Biochemist: The target is a DUF4240 domain-containing protein from Marivirga lumbricoides: MEDLKERIFKVIEKQVEMKEFENWLYSNVQLSERMDEELILQLYIFNYNQQGVGYEFKTLFLSFFEEREFTDWKIITNLETLSEGCKEPETILADFCDLGYENYPYLTSIGYNKYELEDYAYFNRSREQMINEIQEEASRLLAEIKDWLRTHPGEDLSKFESRTKKIDMIPNNFPENVIKTESTSNKWWEFWK

The starting nanobody, numbered sequentially, is: DVQLVESGGGLVQPGGSLRLSCAASGRSIENYNVGWFRQAPGKAREFVVAIGWYGDTQDAVSLEGRFTISRDNAKNTVYLQINSLRPEDTAVYYCASSRASLYPDLSSPDTYDYWGQGTLVTVSS

Predicted starting complex, target first:
Amino acid sequence: MEDLKERIFKVIEKQVEMKEFENWLYSNVQLSERMDEELILQLYIFNYNQQGVGYEFKTLFLSFFEEREFTDWKIITNLETLSEGCKEPETILADFCDLGYENYPYLTSIGYNKYELEDYAYFNRSREQMINEIQEEASRLLAEIKDWLRTHPGEDLSKFESRTKKIDMIPNNFPENVIKTESTSNKWWEFWK
Amino acid sequence: DVQLVESGGGLVQPGGSLRLSCAASGRSIENYNVGWFRQAPGKAREFVVAIGWYGDTQDAVSLEGRFTISRDNAKNTVYLQINSLRPEDTAVYYCASSRASLYPDLSSPDTYDYWGQGTLVTVSS
Repeated sequence: MEDLKERIFKVIEKQVEMKEFENWLYSNVQLSERMDEELILQLYIFNYNQQGVGYEFKTLFLSFFEEREFTDWKIITNLETLSEGCKEPETILADFCDLGYENYPYLTSIGYNKYELEDYAYFNRSREQMINEIQEEASRLLAEIKDWLRTHPGEDLSKFESRTKKIDMIPNNFPENVIKTESTSNKWWEFWK
Repeated sequence: DVQLVESGGGLVQPGGSLRLSCAASGRSIENYNVGWFRQAPGKAREFVVAIGWYGDTQDAVSLEGRFTISRDNAKNTVYLQINSLRPEDTAVYYCASSRASLYPDLSSPDTYDYWGQGTLVTVSS
């Protein structure tokens, strides 16, 4: 079940191609013997050739899991991506800002790096330097979560508290004249719901 | 990308011991799940032992604890210690890895994205 859940999540996030998943599914003898389970049955009868297949797949199969399971999984995989030196982190950082506002306050600090990337000239740093700093911050946060999971297996990531990130809304060394109200231009309320 | 190279295979006597190495390159694997699989001639690839990204281990019950995994992050290498070798342990042994994730099934080959080329272990009969 956990391997199937993660593979479904990977398809939803386009880490695994839909056609690759379909081929894997049809060759999986063990799963084909479990079609009395509703999730398994729905995977085999799903129309992989329909219009908007990605949206239809996500909508149907996320209904078999708690929303927090998908969100927690995304946090880990996205932190790993940032820790590897993601060249275009903006979407991930924006998502972390939104999650930091909701139930994952430890993501706020790393998410705020998106503003520095947008206005790097005001911070007198190259984009490459900023990417390296994001990478280092993600690595530290992932290491903290790793240690926490060792002693709290199976706990919701919303319960994790970072010991290194208790800061105000204004990051260290952030010039106040660069702080923008771009939250309205990013339409974060659309993600909020 | 991660590249994995197994080494340490060879011909051994029954009852002996052997240590296999899986050297990773391209990226640090300290936050990766790492597993060992094996494939005997004419048989399907089977799970041997794995270590999760936060340190939990899982081994195949049928192997009776004879296989132990360890990780050396300084060398970016994972080891497989095989004890009390039997002729039925003759197989090609594969190292496999995947990134940190919340719900890995460590015993499933489908969990792993990166595979080595394998190293042959032959136990004389």

Structural biologist: None of these binders has been made or tested, so every structure and binding effect is a prediction.

Biochemist: Tell me what changing the binder's Asp105 to Leu and Ser108 to Gly does to affinity.

Structural biologist: It lowers predicted affinity sharply. Both original residues sit in CDR3 beside target Asp3, with Asp105 resting against it and Ser108 just grazing it. The variant has no reliable bound model, so the cause is unclear, and the starting design remains our reference.

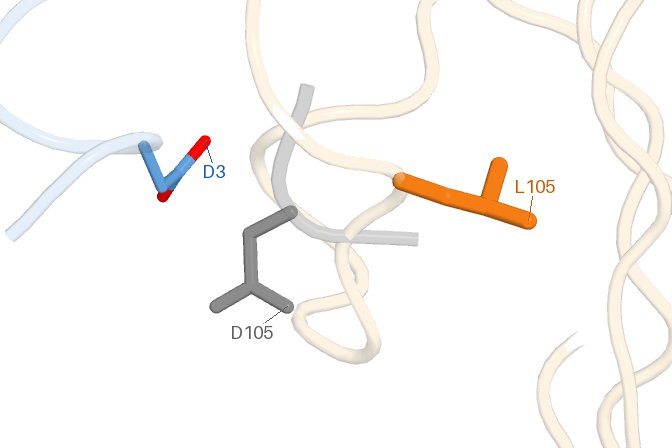
Asp105 to Leu near target Asp3, overlaid on the earlier pose, with the old side chain gray, the new one orange and target residues blue. Here and below, any dashes link polar atoms that lie close in one sampled model; the text follows the consensus of the predictions, so the two can differ.

Biochemist: What happens to binding with Trp53 to Leu and Ser101 to Arg?

Structural biologist: It is predicted to get much weaker. Trp53 in CDR2 covers target Ile76, Leu142, Lys146 and Leu149, while Ser101 in CDR3 hydrogen-bonds to target Glu6. Leucine may be too small for that largely hydrophobic patch, but the variant cannot be placed confidently, and either change could be responsible.

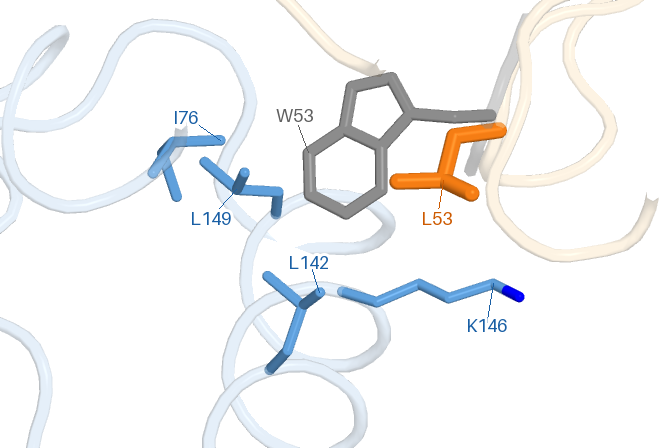
Trp53 to Leu, overlaid on the earlier pose, with target Ile76, Leu142, Lys146 and Leu149.

Biochemist: Is Glu30 to Ser with Ala100 to Ser neutral for binding?

Structural biologist: No, it's predicted to be very detrimental. Glu30 in CDR1 hydrogen-bonds through its backbone to target Lys146, and Ala100 in CDR3 brushes target Ile76 and Glu80. No dependable pose emerges afterward, and such modest contacts don't explain so large a loss.

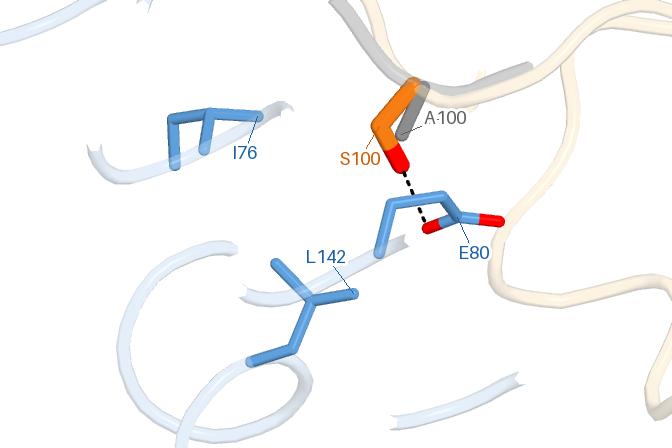
Ala100 to Ser, with target Ile76, Glu80 and Leu142.

Biochemist: What is the expected outcome of Asn31 to Phe and Tyr54 to Thr?

Structural biologist: Probably improved binding, so this becomes the reference. In CDR1, Asn31's hydrogen bond to target Lys146 gives way to a ring lying against Leu142, Ala143 and Lys146. In CDR2, Thr54 keeps tyrosine's contacts with target Lys146 and Leu149, and trades packing against Arg150 for a backbone hydrogen bond. Burying more nonpolar surface may outweigh a few contacts lost elsewhere, though neither change is tried alone.

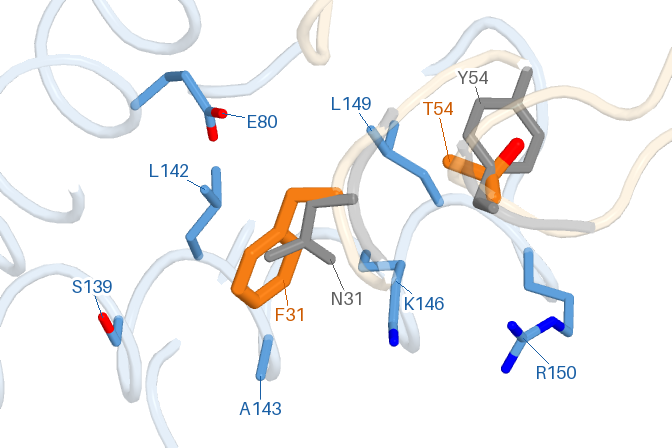
Asn31 to Phe and Tyr54 to Thr, with target Leu142, Ala143, Lys146, Leu149 and Arg150.

Biochemist: Should I prioritize Trp53 to Glu with Ser101 to Tyr?

Structural biologist: No, predicted binding falls steeply, and no convincing complex emerges. Glutamate would put a charge on the hydrophobic patch that Trp53 covers, and tyrosine may crowd the spot where Ser101 meets target Glu6. The same two positions change together again, so their effects remain entangled.

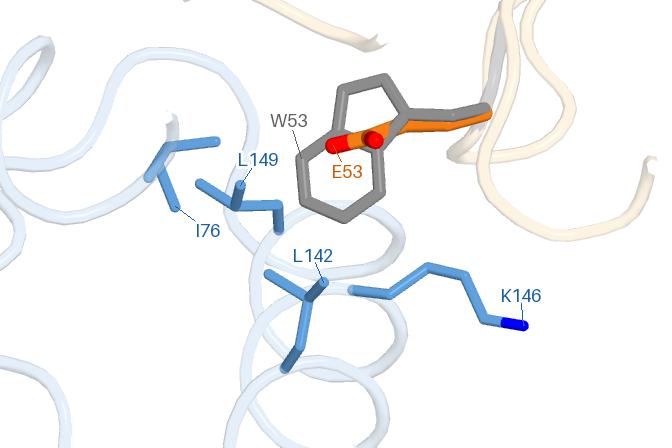
Trp53 to Glu, overlaid on the earlier pose, with target Ile76, Leu142, Lys146 and Leu149.

Biochemist: How should Ser101 to Leu with Tyr103 to His rank against the reference?

Structural biologist: Far below it in predicted binding. Tyr103 in CDR3 nestles among target Lys5, Phe9, Glu69 and Trp73, with hydrogen bonds to Glu6 and the Glu69 backbone. Histidine instead contacts target Pro153, Gly154 and Glu155, while Leu101 gives up serine's bond to target Glu6 and leans on Ile76. The loop seems to lose its anchor.

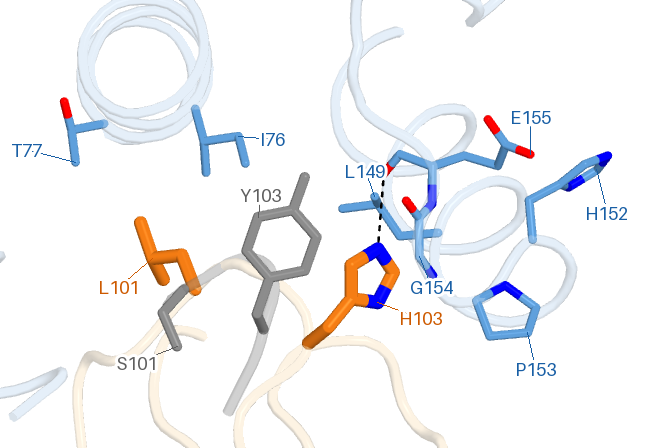
Tyr103 to His and Ser101 to Leu, with the old binder overlaid on the new pose, near target Ile76, Pro153, Gly154 and Glu155.

Biochemist: Tell me what Thr54 back to Tyr, with Arg99 to His, does to affinity.

Structural biologist: It greatly lowers computed affinity and leaves the pose uncertain. Arg99 in CDR3 hydrogen-bonds to target Thr77 and Thr81 and forms a salt bridge with Glu84. Histidine is shorter and mostly uncharged, making it the likelier culprit, since Tyr54 already fits against the target in the starting design.

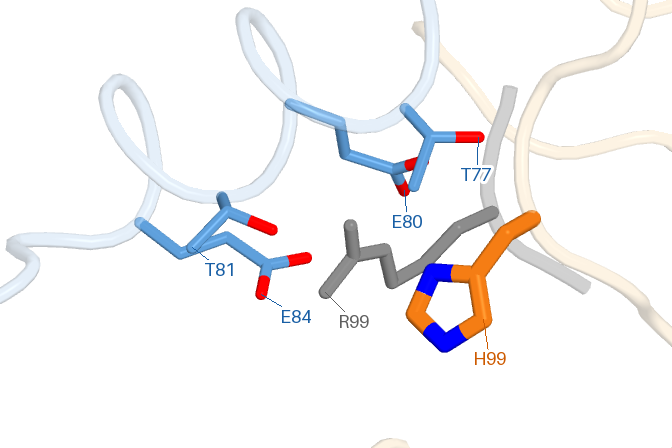
Arg99 to His, with target Thr77, Glu80, Thr81 and Glu84.

Biochemist: What happens if we go with Arg27 to Val and Gly55 to Asn?

Structural biologist: Modelled binding gets weaker. Valine in CDR1 still touches target Glu84 but removes a positive charge beside it, which may matter. Asn55 in CDR2 only skims target Lys146, where glycine has no steady contact. Other contacts shift too, and binder Glu30 loses a salt bridge to that lysine.

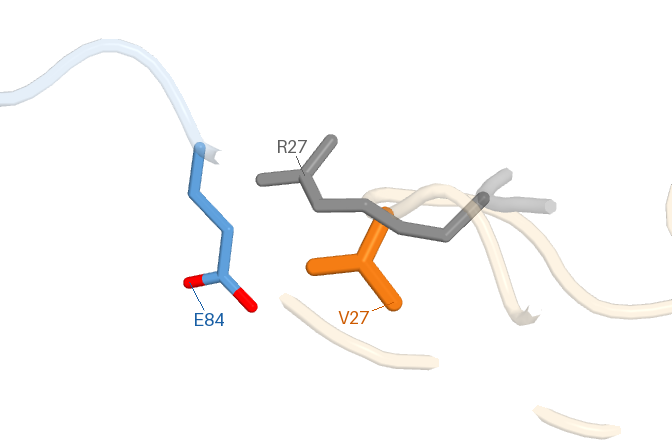
Arg27 to Val, with target Glu84.

Biochemist: Is Tyr32 to His with Gly55 to Asp neutral?

Structural biologist: No, it's predicted to be beneficial, and both changes join the reference. Asp55 forms a salt bridge with target Lys146, replacing the one from binder Glu30. His32 in CDR1 loses tyrosine's hydrogen bond to target Glu84 and hardly reaches Glu80, but binder Arg27 and Arg99 gain salt bridges to those two glutamates, respectively. Better charge pairing plausibly explains the gain, even with framework Arg71 now near the target's Lys146.

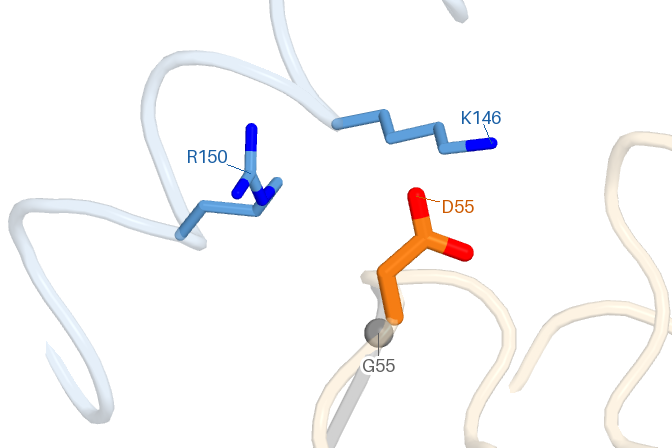
Gly55 to Asp, with target Lys146 and Arg150.

Biochemist: What should I expect from His32 to Arg and Tyr103 to Arg?

Structural biologist: Probably much diminished binding. Position 32 only grazes target Glu80 either way. Arg103 loses tyrosine's packing against target Phe9, Glu69 and Trp73 and sits near the positive Lys5. A new hydrogen bond to the target's Gly154 backbone seems poor compensation.

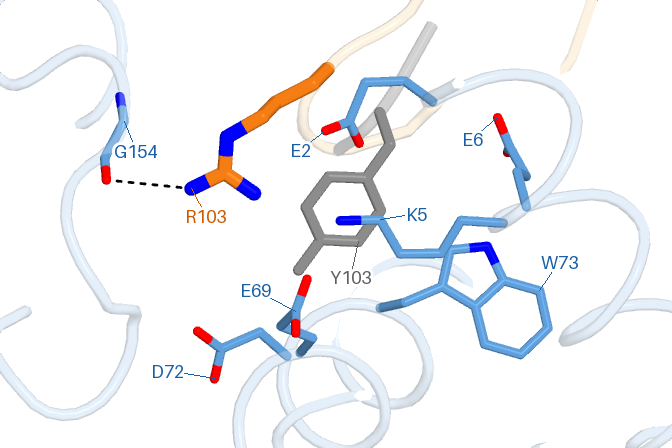
Tyr103 to Arg, with target Glu2, Lys5, Glu69, Trp73 and Gly154.

Biochemist: Should Ser101 to Leu with Tyr103 to Thr be a priority?

Structural biologist: No, computed binding falls a long way. Leu101 presses more closely on target Glu6 than serine does, but Thr103 contacts only target Glu2. Threonine keeps a hydroxyl, yet presumably lacks the reach and flat surface needed to meet target Phe9 and Trp73.

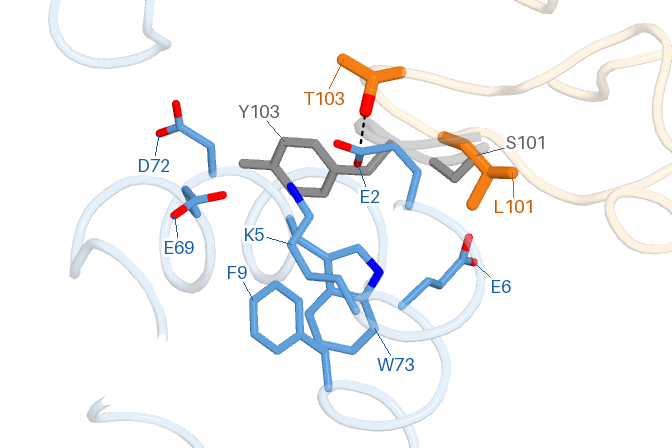
Tyr103 to Thr and Ser101 to Leu, with target Glu2, Glu6, Phe9 and Trp73.

Biochemist: Where does the variant with Asp56 to Asn and Pro104 to Gly rank?

Structural biologist: Above the reference in predicted binding, so it takes over. Position 56 in CDR2 has no steady contact before or after, and position 104 in CDR3 shifts from brushing target Glu2 and Glu6 to brushing Asp3 and Glu6. Binder Arg99 gains a hydrogen bond to target Thr77, while binder Leu102 loses its packing against Trp73. These contacts don't clearly explain the gain, though glycine might let the loop settle more easily.

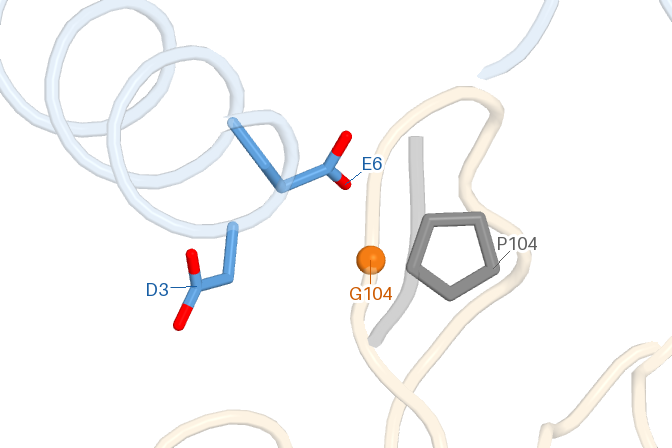
Pro104 to Gly, with target Asp3 and Glu6.

Biochemist: Tell me what Glu30 to Gln and Tyr103 to Lys do to affinity.

Structural biologist: They lower predicted affinity severely. Position 30 stays in faint contact with target Lys146, while Lys103 keeps only target Glu2 from tyrosine's network. Despite the acidic neighbours, a flexible positive side chain appears to be no substitute for the ring.

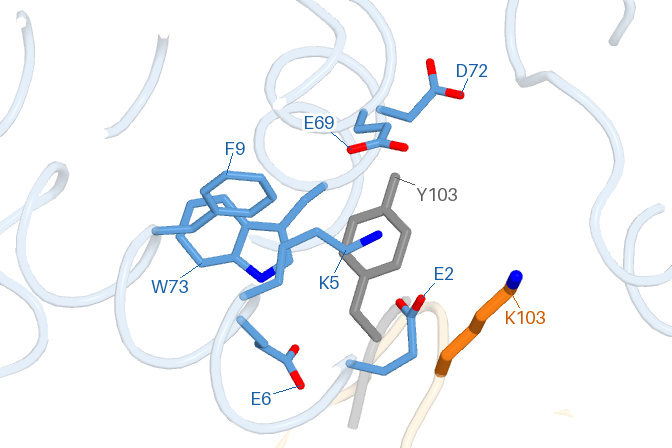
Tyr103 to Lys, with target Glu2, Lys5, Phe9, Glu69 and Trp73.

Biochemist: What happens with Phe31 to Ile and Arg99 to Pro?

Structural biologist: Binding is expected to get far weaker. Ile31 retains target Leu142 and Ala143 but loses Ser139 and Lys146. Pro99 rests against target Glu80, without arginine's salt bridges to Glu80 and Glu84 or its hydrogen bonds to Thr77 and Thr81. Both losses could contribute.

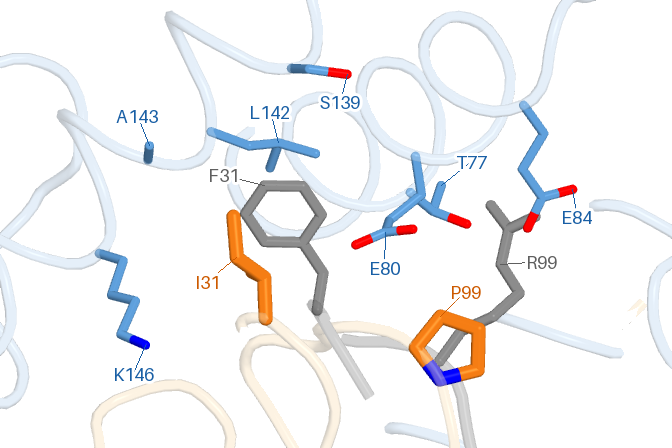
Phe31 to Ile and Arg99 to Pro, with target Thr77, Glu80, Glu84, Leu142 and Ala143.

Biochemist: Is Ser101 to Phe with Tyr103 to Arg neutral?

Structural biologist: No, it's detrimental in the predictions. Phe101 lies against target Glu6, which serine only skims, but Arg103 keeps just target Glu2 and approaches the positive Arg68. New hydrogen bonds from binder Ser108 and Thr111 to target Asp3 may soften the loss.

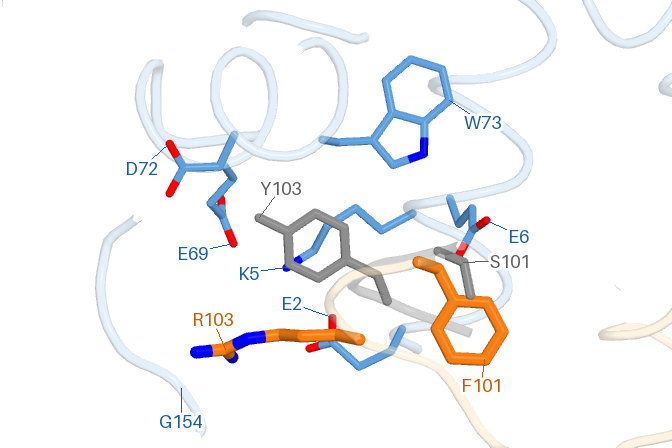
Tyr103 to Arg and Ser101 to Phe, with target Glu2, Glu6, Glu69 and Trp73.

Biochemist: What is the expected outcome of Phe31 to Glu and Thr111 to Gln?

Structural biologist: Probably greatly diminished binding. Glu31 holds on to target Leu142 but loses Ser139, Ala143 and Lys146, suggesting that this surface prefers a nonpolar ring to a carboxylate. Gln111 in CDR3 adds only a glancing contact with target Glu6, where threonine has no steady one.

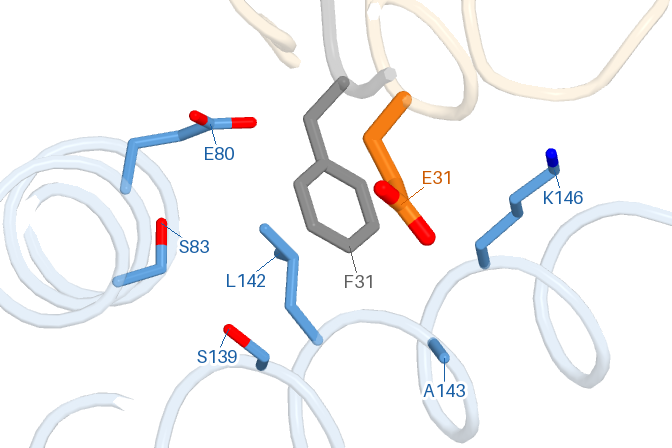
Phe31 to Glu, with target Glu80, Ser139, Leu142, Ala143 and Lys146.

Biochemist: Which design comes out best overall?

Structural biologist: The one carrying Asn31 to Phe, Tyr32 to His, Tyr54 to Thr, Gly55 to Asp, Asp56 to Asn and Pro104 to Gly. Its interface is confidently modelled, and it is predicted to bind far better than the start: DVQLVESGGGLVQPGGSLRLSCAASGRSIEFHNVGWFRQAPGKAREFVVAIGWTDNTQDAVSLEGRFTISRDNAKNTVYLQINSLRPEDTAVYYCASSRASLYGDLSSPDTYDYWGQGTLVTVSS

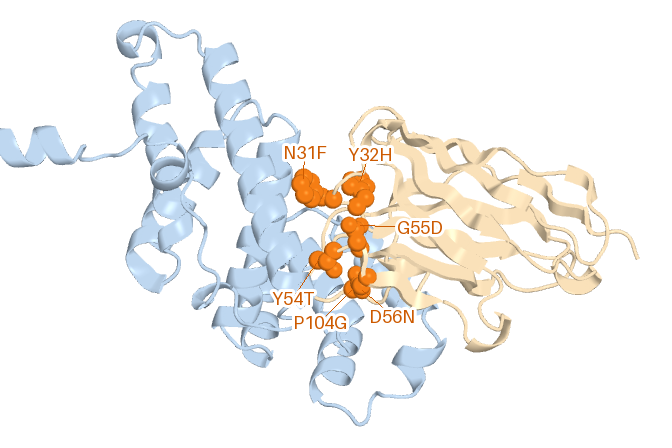
The final complex, with the target pale blue, the binder pale orange and side chains that differ from the start as orange spheres.

Biochemist: So what does this target want from a binder?

Structural biologist: The predictions favor aromatic side chains on the target's helices: binder Phe31 against Leu142 and Ala143, binder Trp53 across Ile76, Leu142 and Leu149, and binder Tyr103 beside Phe9 and Trp73. They also favor complementary charges, with binder Arg99 and Arg27 facing the target's Glu80 and Glu84 patch, and binder Asp55 facing target Lys146 and Arg150. Small residues at binder positions 101 and 104 appear to suit the loop around Tyr103.

Because the changes come in pairs, each individual preference is an inference. The most consistent warning is against replacing Tyr103, since variants with histidine, threonine, lysine or arginine there all fare worse. The predictions also disfavor variants that put smaller or acidic residues in place of Phe31 or Trp53, enlarge Ser101, or give up the long, positive side chain of Arg99.